# Fitting a minibinder to a bacterial antitoxin

This site on a prevent-host-death family antitoxin, from a type II toxin-antitoxin system of Betaproteobacteria, posed a mixed chemical problem. Greasy helical side chains lay beside strands and loops bearing amides and arginines, so a binder had to cover the former without leaving the latter short of polar partners.

Target: MRKAQQTRSLVAAWFDFLPPSEMPVAQTIHKTIRATVTELTETIRQGNLLLSMNGEPLLAIAPVRDQVNLLIFNGAEVEARLGPLEGVGRRQRQVAFPSASPVDIARVELVARTSAEVARKQHTHIDHH

Starting binder: SLEEKKKKAKQARKAFKKLYDEWYKKKTKALERLKKKKKKGEEEEEVSYFFNGKLTPEDKEALELAAKYMDEFQ

Predicted structure:
Amino acid sequence: MRKAQQTRSLVAAWFDFLPPSEMPVAQTIHKTIRATVTELTETIRQGNLLLSMNGEPLLAIAPVRDQVNLLIFNGAEVEARLGPLEGVGRRQRQVAFPSASPVDIARVELVARTSAEVARKQHTHIDHH
Amino acid sequence: SLEEKKKKAKQARKAFKKLYDEWYKKKTKALERLKKKKKKGEEEEEVSYFFNGKLTPEDKEALELAAKYMDEFQ
Repeated sequence: MRKAQQTRSLVAAWFDFLPPSEMPVAQTIHKTIRATVTELTETIRQGNLLLSMNGEPLLAIAPVRDQVNLLIFNGAEVEARLGPLEGVGRRQRQVAFPSASPVDIARVELVARTSAEVARKQHTHIDHH
Repeated sequence: SLEEKKKKAKQARKAFKKLYDEWYKKKTKALERLKKKKKKGEEEEEVSYFFNGKLTPEDKEALELAAKYMDEFQ
């Protein structure tokens, strides 16, 4: 209870700190993800809003330079299902949302849903055998 | 006292803002480095996307205190 309350205050301050061009975009992405994947926990890490499932990082909202990046920690698996994403790391991918454009809510929903589905399968597979 | 607690909350929010600003500058640099190296392929995930300036024990403590005091008076 107190730890969850402290996290909410931290997240609220984080949104207050965002540049005006980035805050509405980040807020829309955040609301969309929370509505799409209900079992995420959140905190601030390295200036980003980190969203975790079962204690493991899943997604992050990373505002920078008049865009907001949606970071996908299981991005290689998401890419295998949805087609090419940005990023060349082992697993992490991203989608950039420019502040000058309306947020593509359907894309946020699809990425968040797919990322969560992959994570649920990996969790269940590990636990079964 | 209430006045002393309000002062601590204001100080904690200010400290968190400074830390946020430092992180934002570092994210900007990391993004620019990523753009310059995209044709080569990889950077370590942690360097490229989270800016991997280590969270020193002092930074972690300041963040935790900021969250605590902002909760009490905001």

The 74-residue binder had two helices joined by a long loop. All structures and binding effects here were computed rather than measured, and may be mistaken. Each step mutated the binder that was then the running best, and only improvements were carried forward.

## Step 1: K27Q, K36R

K27 hydrogen-bonded to target N48 and the backbone of G47 and P63; K36 had no lasting partner. Predicted affinity was higher, and both mutations were kept. Q27 retained the N48 and P63 bonds, while binder Y24 and T28 gained bonds to the target backbone. The shorter, neutral amide may have let the first helix settle closer.

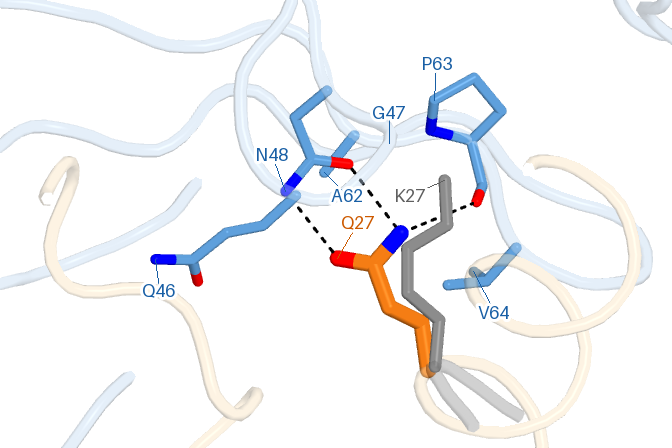
K27Q, with the old side chain gray, the new one orange, and target residues including G47, N48 and P63 blue. Throughout, dashed lines are the polar contacts of just the one model drawn; a bond that most other predictions lack is treated as absent in the text.

## Step 2: F50S, N52Q

In the loop, F50 grazed target Q46 and N52 hydrogen-bonded to it. The predicted effect was strongly negative. Q52 lost that bond and S50 made only faint contacts, so either the longer amide or the missing ring could have unsettled the loop.

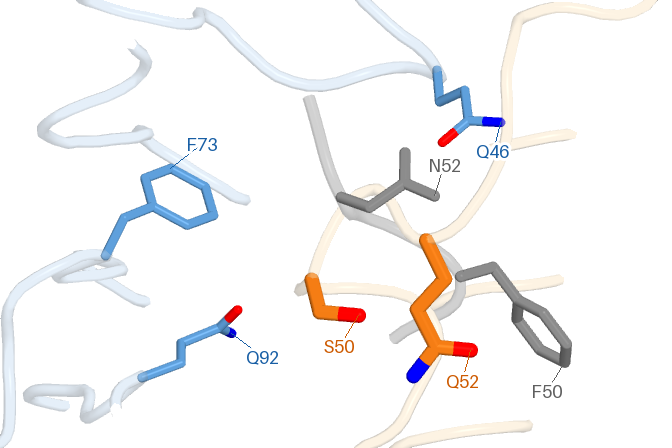
N52Q and F50S with target Q46, F73 and Q92.

## Step 3: D59E, A62L, Y69N

D59 lay against target R45 and bonded to the Q46 backbone, A62 skimmed target L10, and Y69 was free. By the model, this variant was less likely to bind. None of the replacements engaged the target; perhaps glutamate was too long for aspartate's backbone bond.

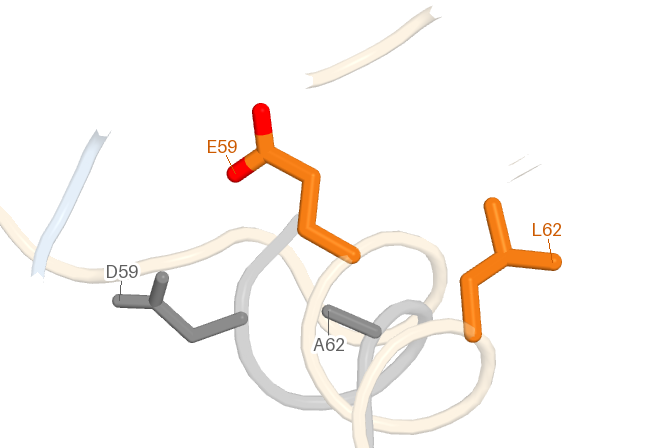
D59E and A62L, with the old binder laid onto the new pose.

## Step 4: Y49H, D59E

Y49 had no regular partner, while D59 met target R45 and Q46. Predicted affinity was much lower. Both replacements only brushed target Q46, and binder F51, N52 and T56 lost contacts with it, suggesting that these interactions depended on one another.

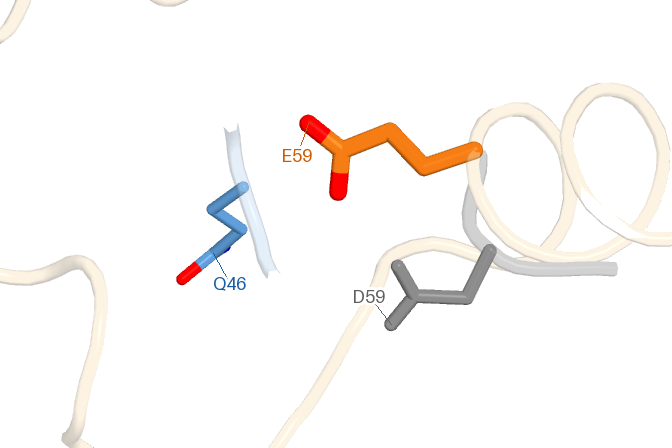
D59E near target Q46, with the old binder laid onto the new pose.

## Step 5: E45P, F51A, L63Q

E45 grazed target V88, F51 nestled among target L50, A60, L71 and their neighbours, and L63 touched target L10. Predicted affinity was about unchanged. A51 gave up the hydrophobic patch, but Q63 bonded to target Q6 and binder F50 reached target L71, possibly compensating.

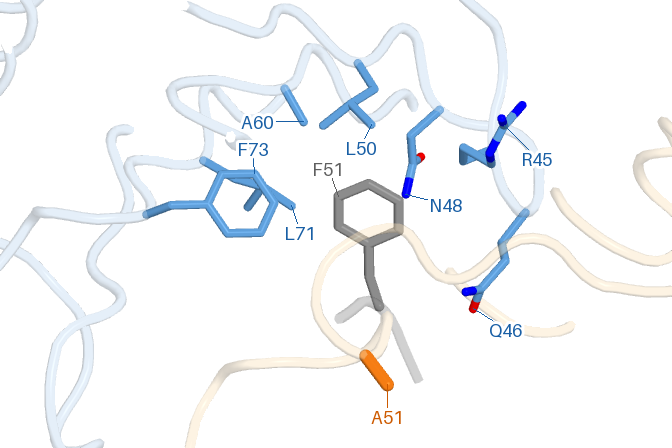
F51A with target residues including L50, A60, L71 and F73.

## Step 6: F16L, Y49N, D59S

F16 rested against target L10, A13 and F17, Y49 was free, and D59 met target R45 and Q46. The predicted effect was negative. The pose shifted, L16 no longer reached target A13, and S59 disengaged. The smaller side chains may have fallen short at either site.

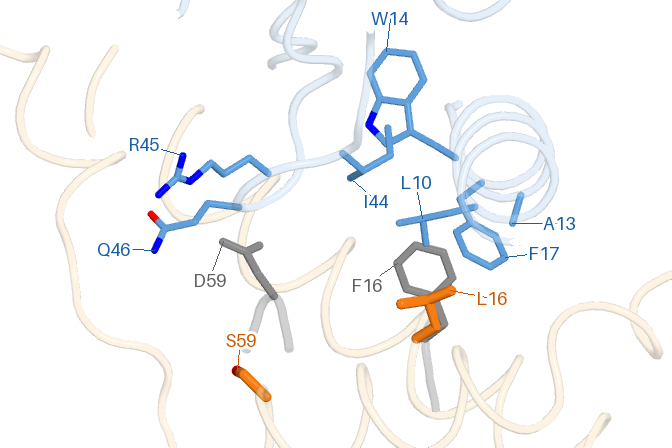
F16L and D59S with target L10, A13, F17, R45 and Q46.

## Step 7: F16M, T28D, V47F

F16 covered target L10, A13 and F17, T28 bonded to the target R65 backbone, and V47 had no stable contact. The model made this variant far less likely to bind. It could not be placed reliably, so contacts could not explain the result.

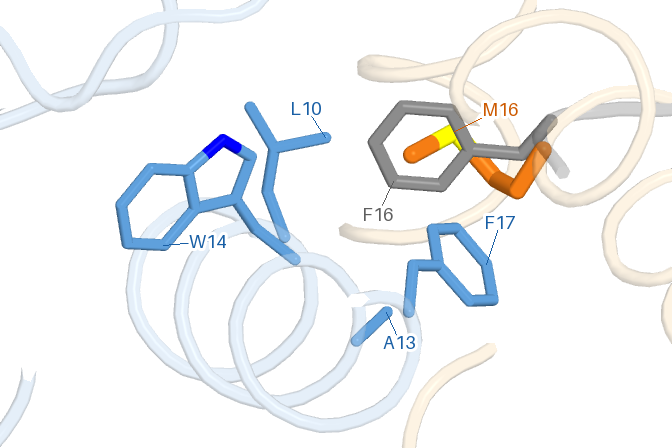
F16M laid onto the earlier pose, with target L10, A13, W14 and F17.

## Step 8: Y20F, E44P, Q74D

Y20 sat against target W14, F17 and L18, E44 touched target V88, and Q74 was free. The predicted effect was positive, giving a new running best. F20 kept its neighbours and added target P63, while contacts at the other mutated positions were unchanged. Removing the hydroxyl plausibly suited this greasy hollow, though that mutation was not tested alone.

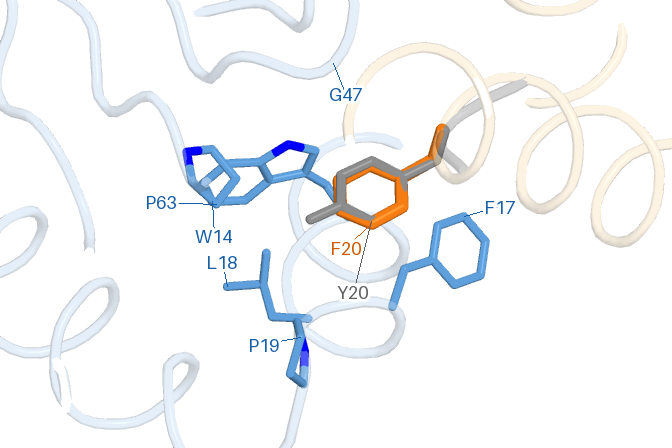
Y20F among target W14, F17, L18 and P63.

## Step 9: L31V, K54Q

L31 touched target V64 and Q67, and K54 brushed target Q46. The predicted effect was neutral. V31 reached only V64, but a new bond from binder K35 to target Q67 may have offset the loss.

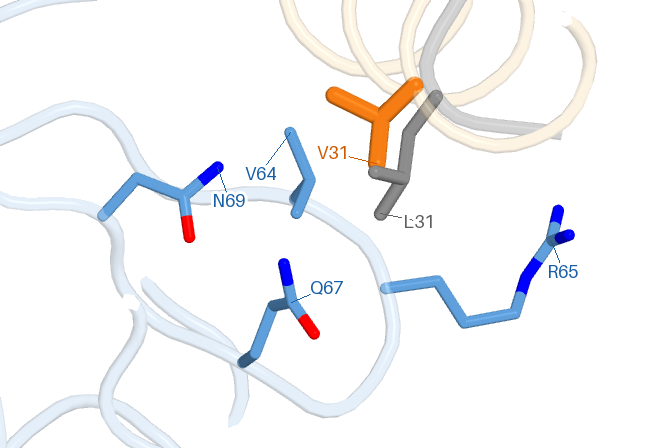
L31V near target V64, R65 and Q67.

## Step 10: E46K, D71E

E46 lay against target G89; D71 touched target Q5 and bonded to S9. Predicted affinity hardly moved. K46 left G89 and E71 kept only Q5, suggesting that the lost contacts contributed little.

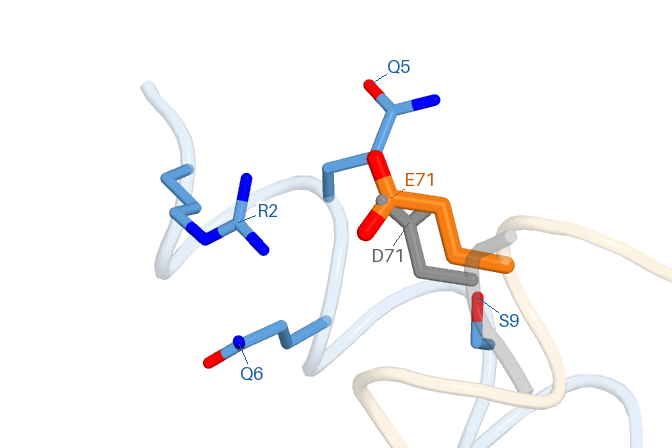
D71E with target R2, Q5, Q6 and S9.

## Step 11: F20K, T28L, K68E

F20 occupied the hollow by target W14, T28 bonded to the target R65 backbone, and K68 grazed target R2 and Q6. Predicted affinity was far lower. No dependable complex emerged. Placing a charge among hydrophobic residues was a plausible cause, as was losing threonine's hydroxyl.

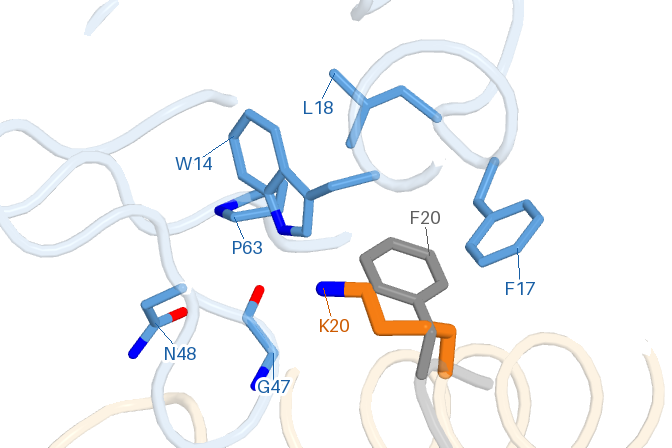
F20K laid onto the earlier pose, with target W14, F17, L18 and P63.

## Step 12: T28N, L55E

T28 held the target R65 backbone, and L55 skimmed target R45 and Q46. By the model, binding was about as likely as before. N28 kept the backbone bond and E55 formed a salt bridge with target R45, but contacts lost by binder Y24 and L31 may have cancelled any gain.

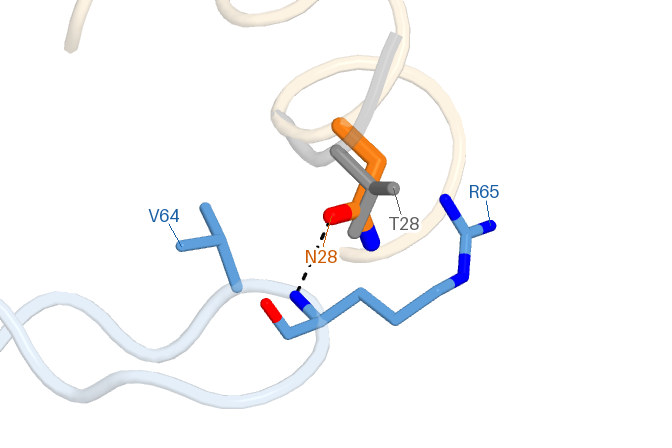
T28N beside target V64 and R65.

## Step 13: A67E, M70I

On the second helix, A67 touched target Q6 and M70 touched target A13. Predicted affinity was higher, and the pair joined the running best. E67 now leaned on target L10, I70 covered target R8, S9 and L10, and the backbone of binder F73 bonded to target R8. Together, branched isoleucine and glutamate's carbon stem probably seated this helix more snugly.

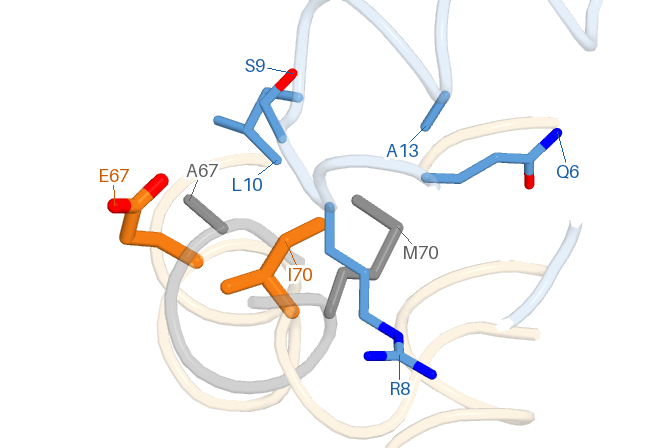
M70I and A67E with target Q6, R8, S9, L10 and A13.

## Step 14: F20Y, L31A, L55Y

F20 reached from target W14 to G47 and P63, L31 touched target V64 and Q67, and L55 met target R45. The predicted effect was sharply negative. Y20 lost G47 and P63 and A31 lost Q67, although Y55 bonded to the target Q46 backbone. As in step 8, the hollow seemed to prefer a ring without a hydroxyl, though the other mutations may have contributed.

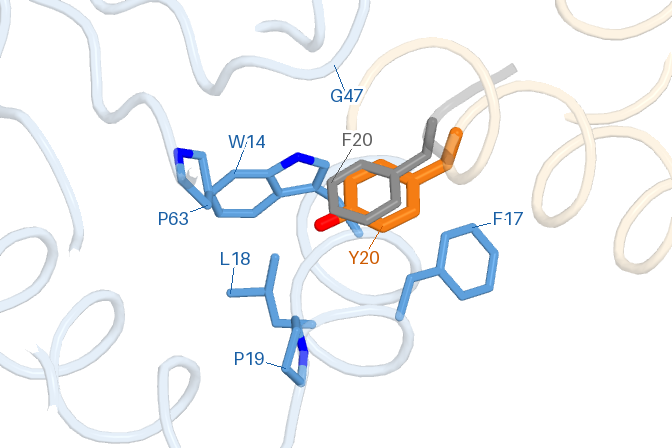
F20Y among target W14, F17, L18, G47 and P63.

## Step 15: F50G, D59E

F50 had no lasting partner, and D59 bonded to the target Q46 backbone. Predicted affinity was lower. E59 lost the bond, and binder F51 and N52 also let go of Q46. Glutamate's length was again a suspect, alongside glycine's flexibility.

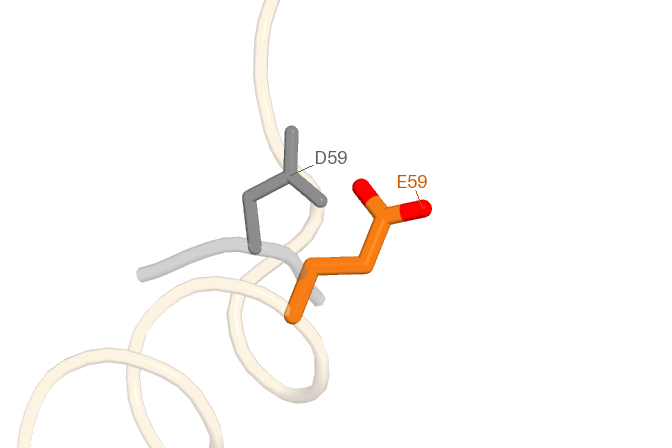
D59E, with the old binder laid onto the new pose.

## Step 16: T28N, L55D, D71S

T28 bonded to the target R65 backbone, L55 rested on target R45, and D71 grazed target R8. Binding was much less likely, by the model. N28 kept its bond, but D55 formed no salt bridge and binder F20 lost target G47 and P63. Since T28N was tolerated in step 12, its companions or the changed background seemed likelier causes.

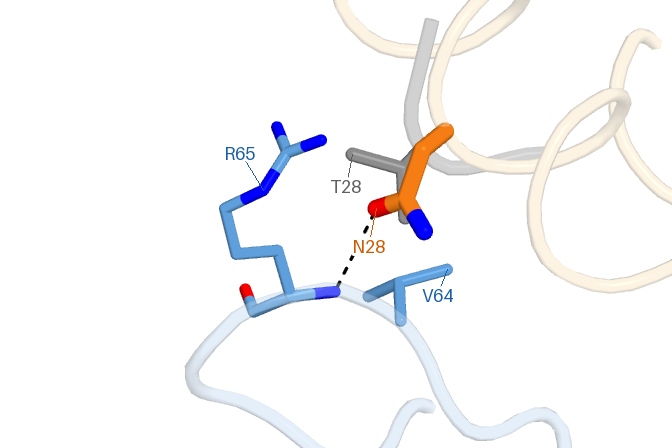
T28N with target V64 and R65.

## Step 17: R13I, T28W, E32D

R13 touched target F17, while T28 and E32 held target R65 by a backbone bond and a salt bridge. Predicted affinity was far lower. I13 still touched F17, but both polar links vanished, probably because tryptophan lacked the hydroxyl and aspartate lacked the reach.

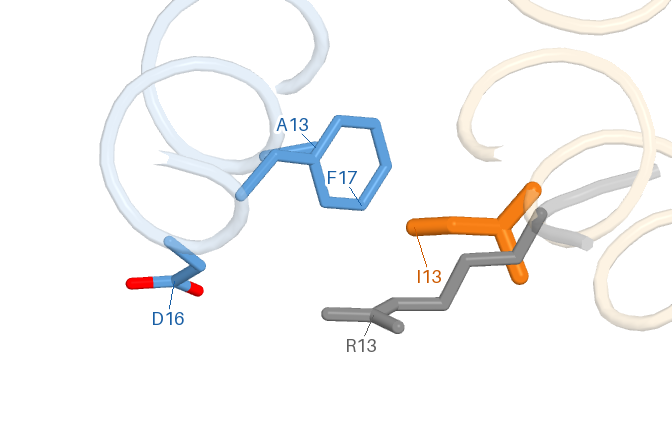
R13I near target A13, D16 and F17.

## Step 18: E67S, F73Y

E67 leaned on target L10; binder F73 touched target A13 and bonded through its backbone to target R8. The predicted effect was strongly negative. S67 made only glancing contact, Y73 disengaged, and the loop lost links to target Q46. Less nonpolar cover here may have loosened the second helix.

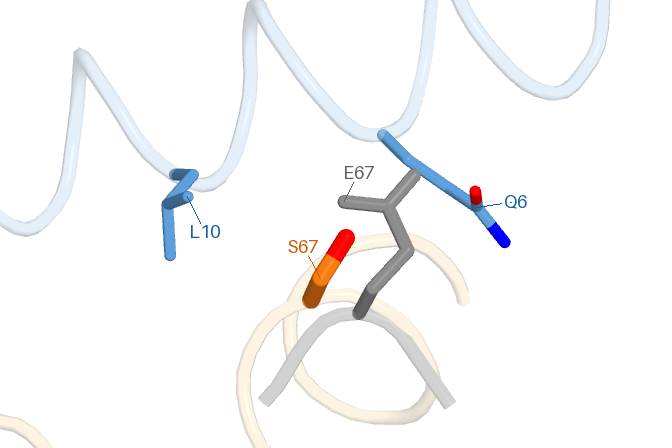
E67S with target Q6 and L10.

## What the predictions favored

The best design overall came from step 13 and carried Y20F, K27Q, K36R, E44P, A67E, M70I and Q74D. Its predicted affinity was far higher than that of the starting binder.

Final binder: SLEEKKKKAKQARKAFKKLFDEWYKKQTKALERLKRKKKKGEEPEEVSYFFNGKLTPEDKEALELAEKYIDEFD

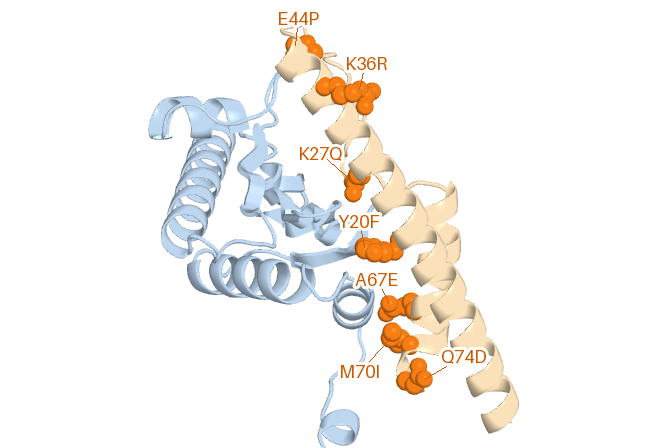
The final complex, with the target pale blue, the binder pale orange and the mutated side chains as orange spheres.

Because mutations came in groups, single-position preferences remained inferences. On the binder's first helix, the predictions favored phenylalanines at 16 and 20 against the hydrophobic surface around target F17, and glutamine at 27 for target N48. Around target R65, they favored binder Y24, a small hydrogen-bonding residue at 28 and glutamate at 32.

Elsewhere they favored the short polar side chains of binder N52 and D59 around target Q46, and binder E67, I70 and F73 along target R8 to A13. Binder F51 covered a broad patch, yet was replaceable in one combination. The predictions argued against a hydroxyl or charge at 20, bulky hydrophobic residues at 28, shortening at 32, and lengthening at 52 or 59, where even chemically conservative swaps accompanied lost hydrogen bonds.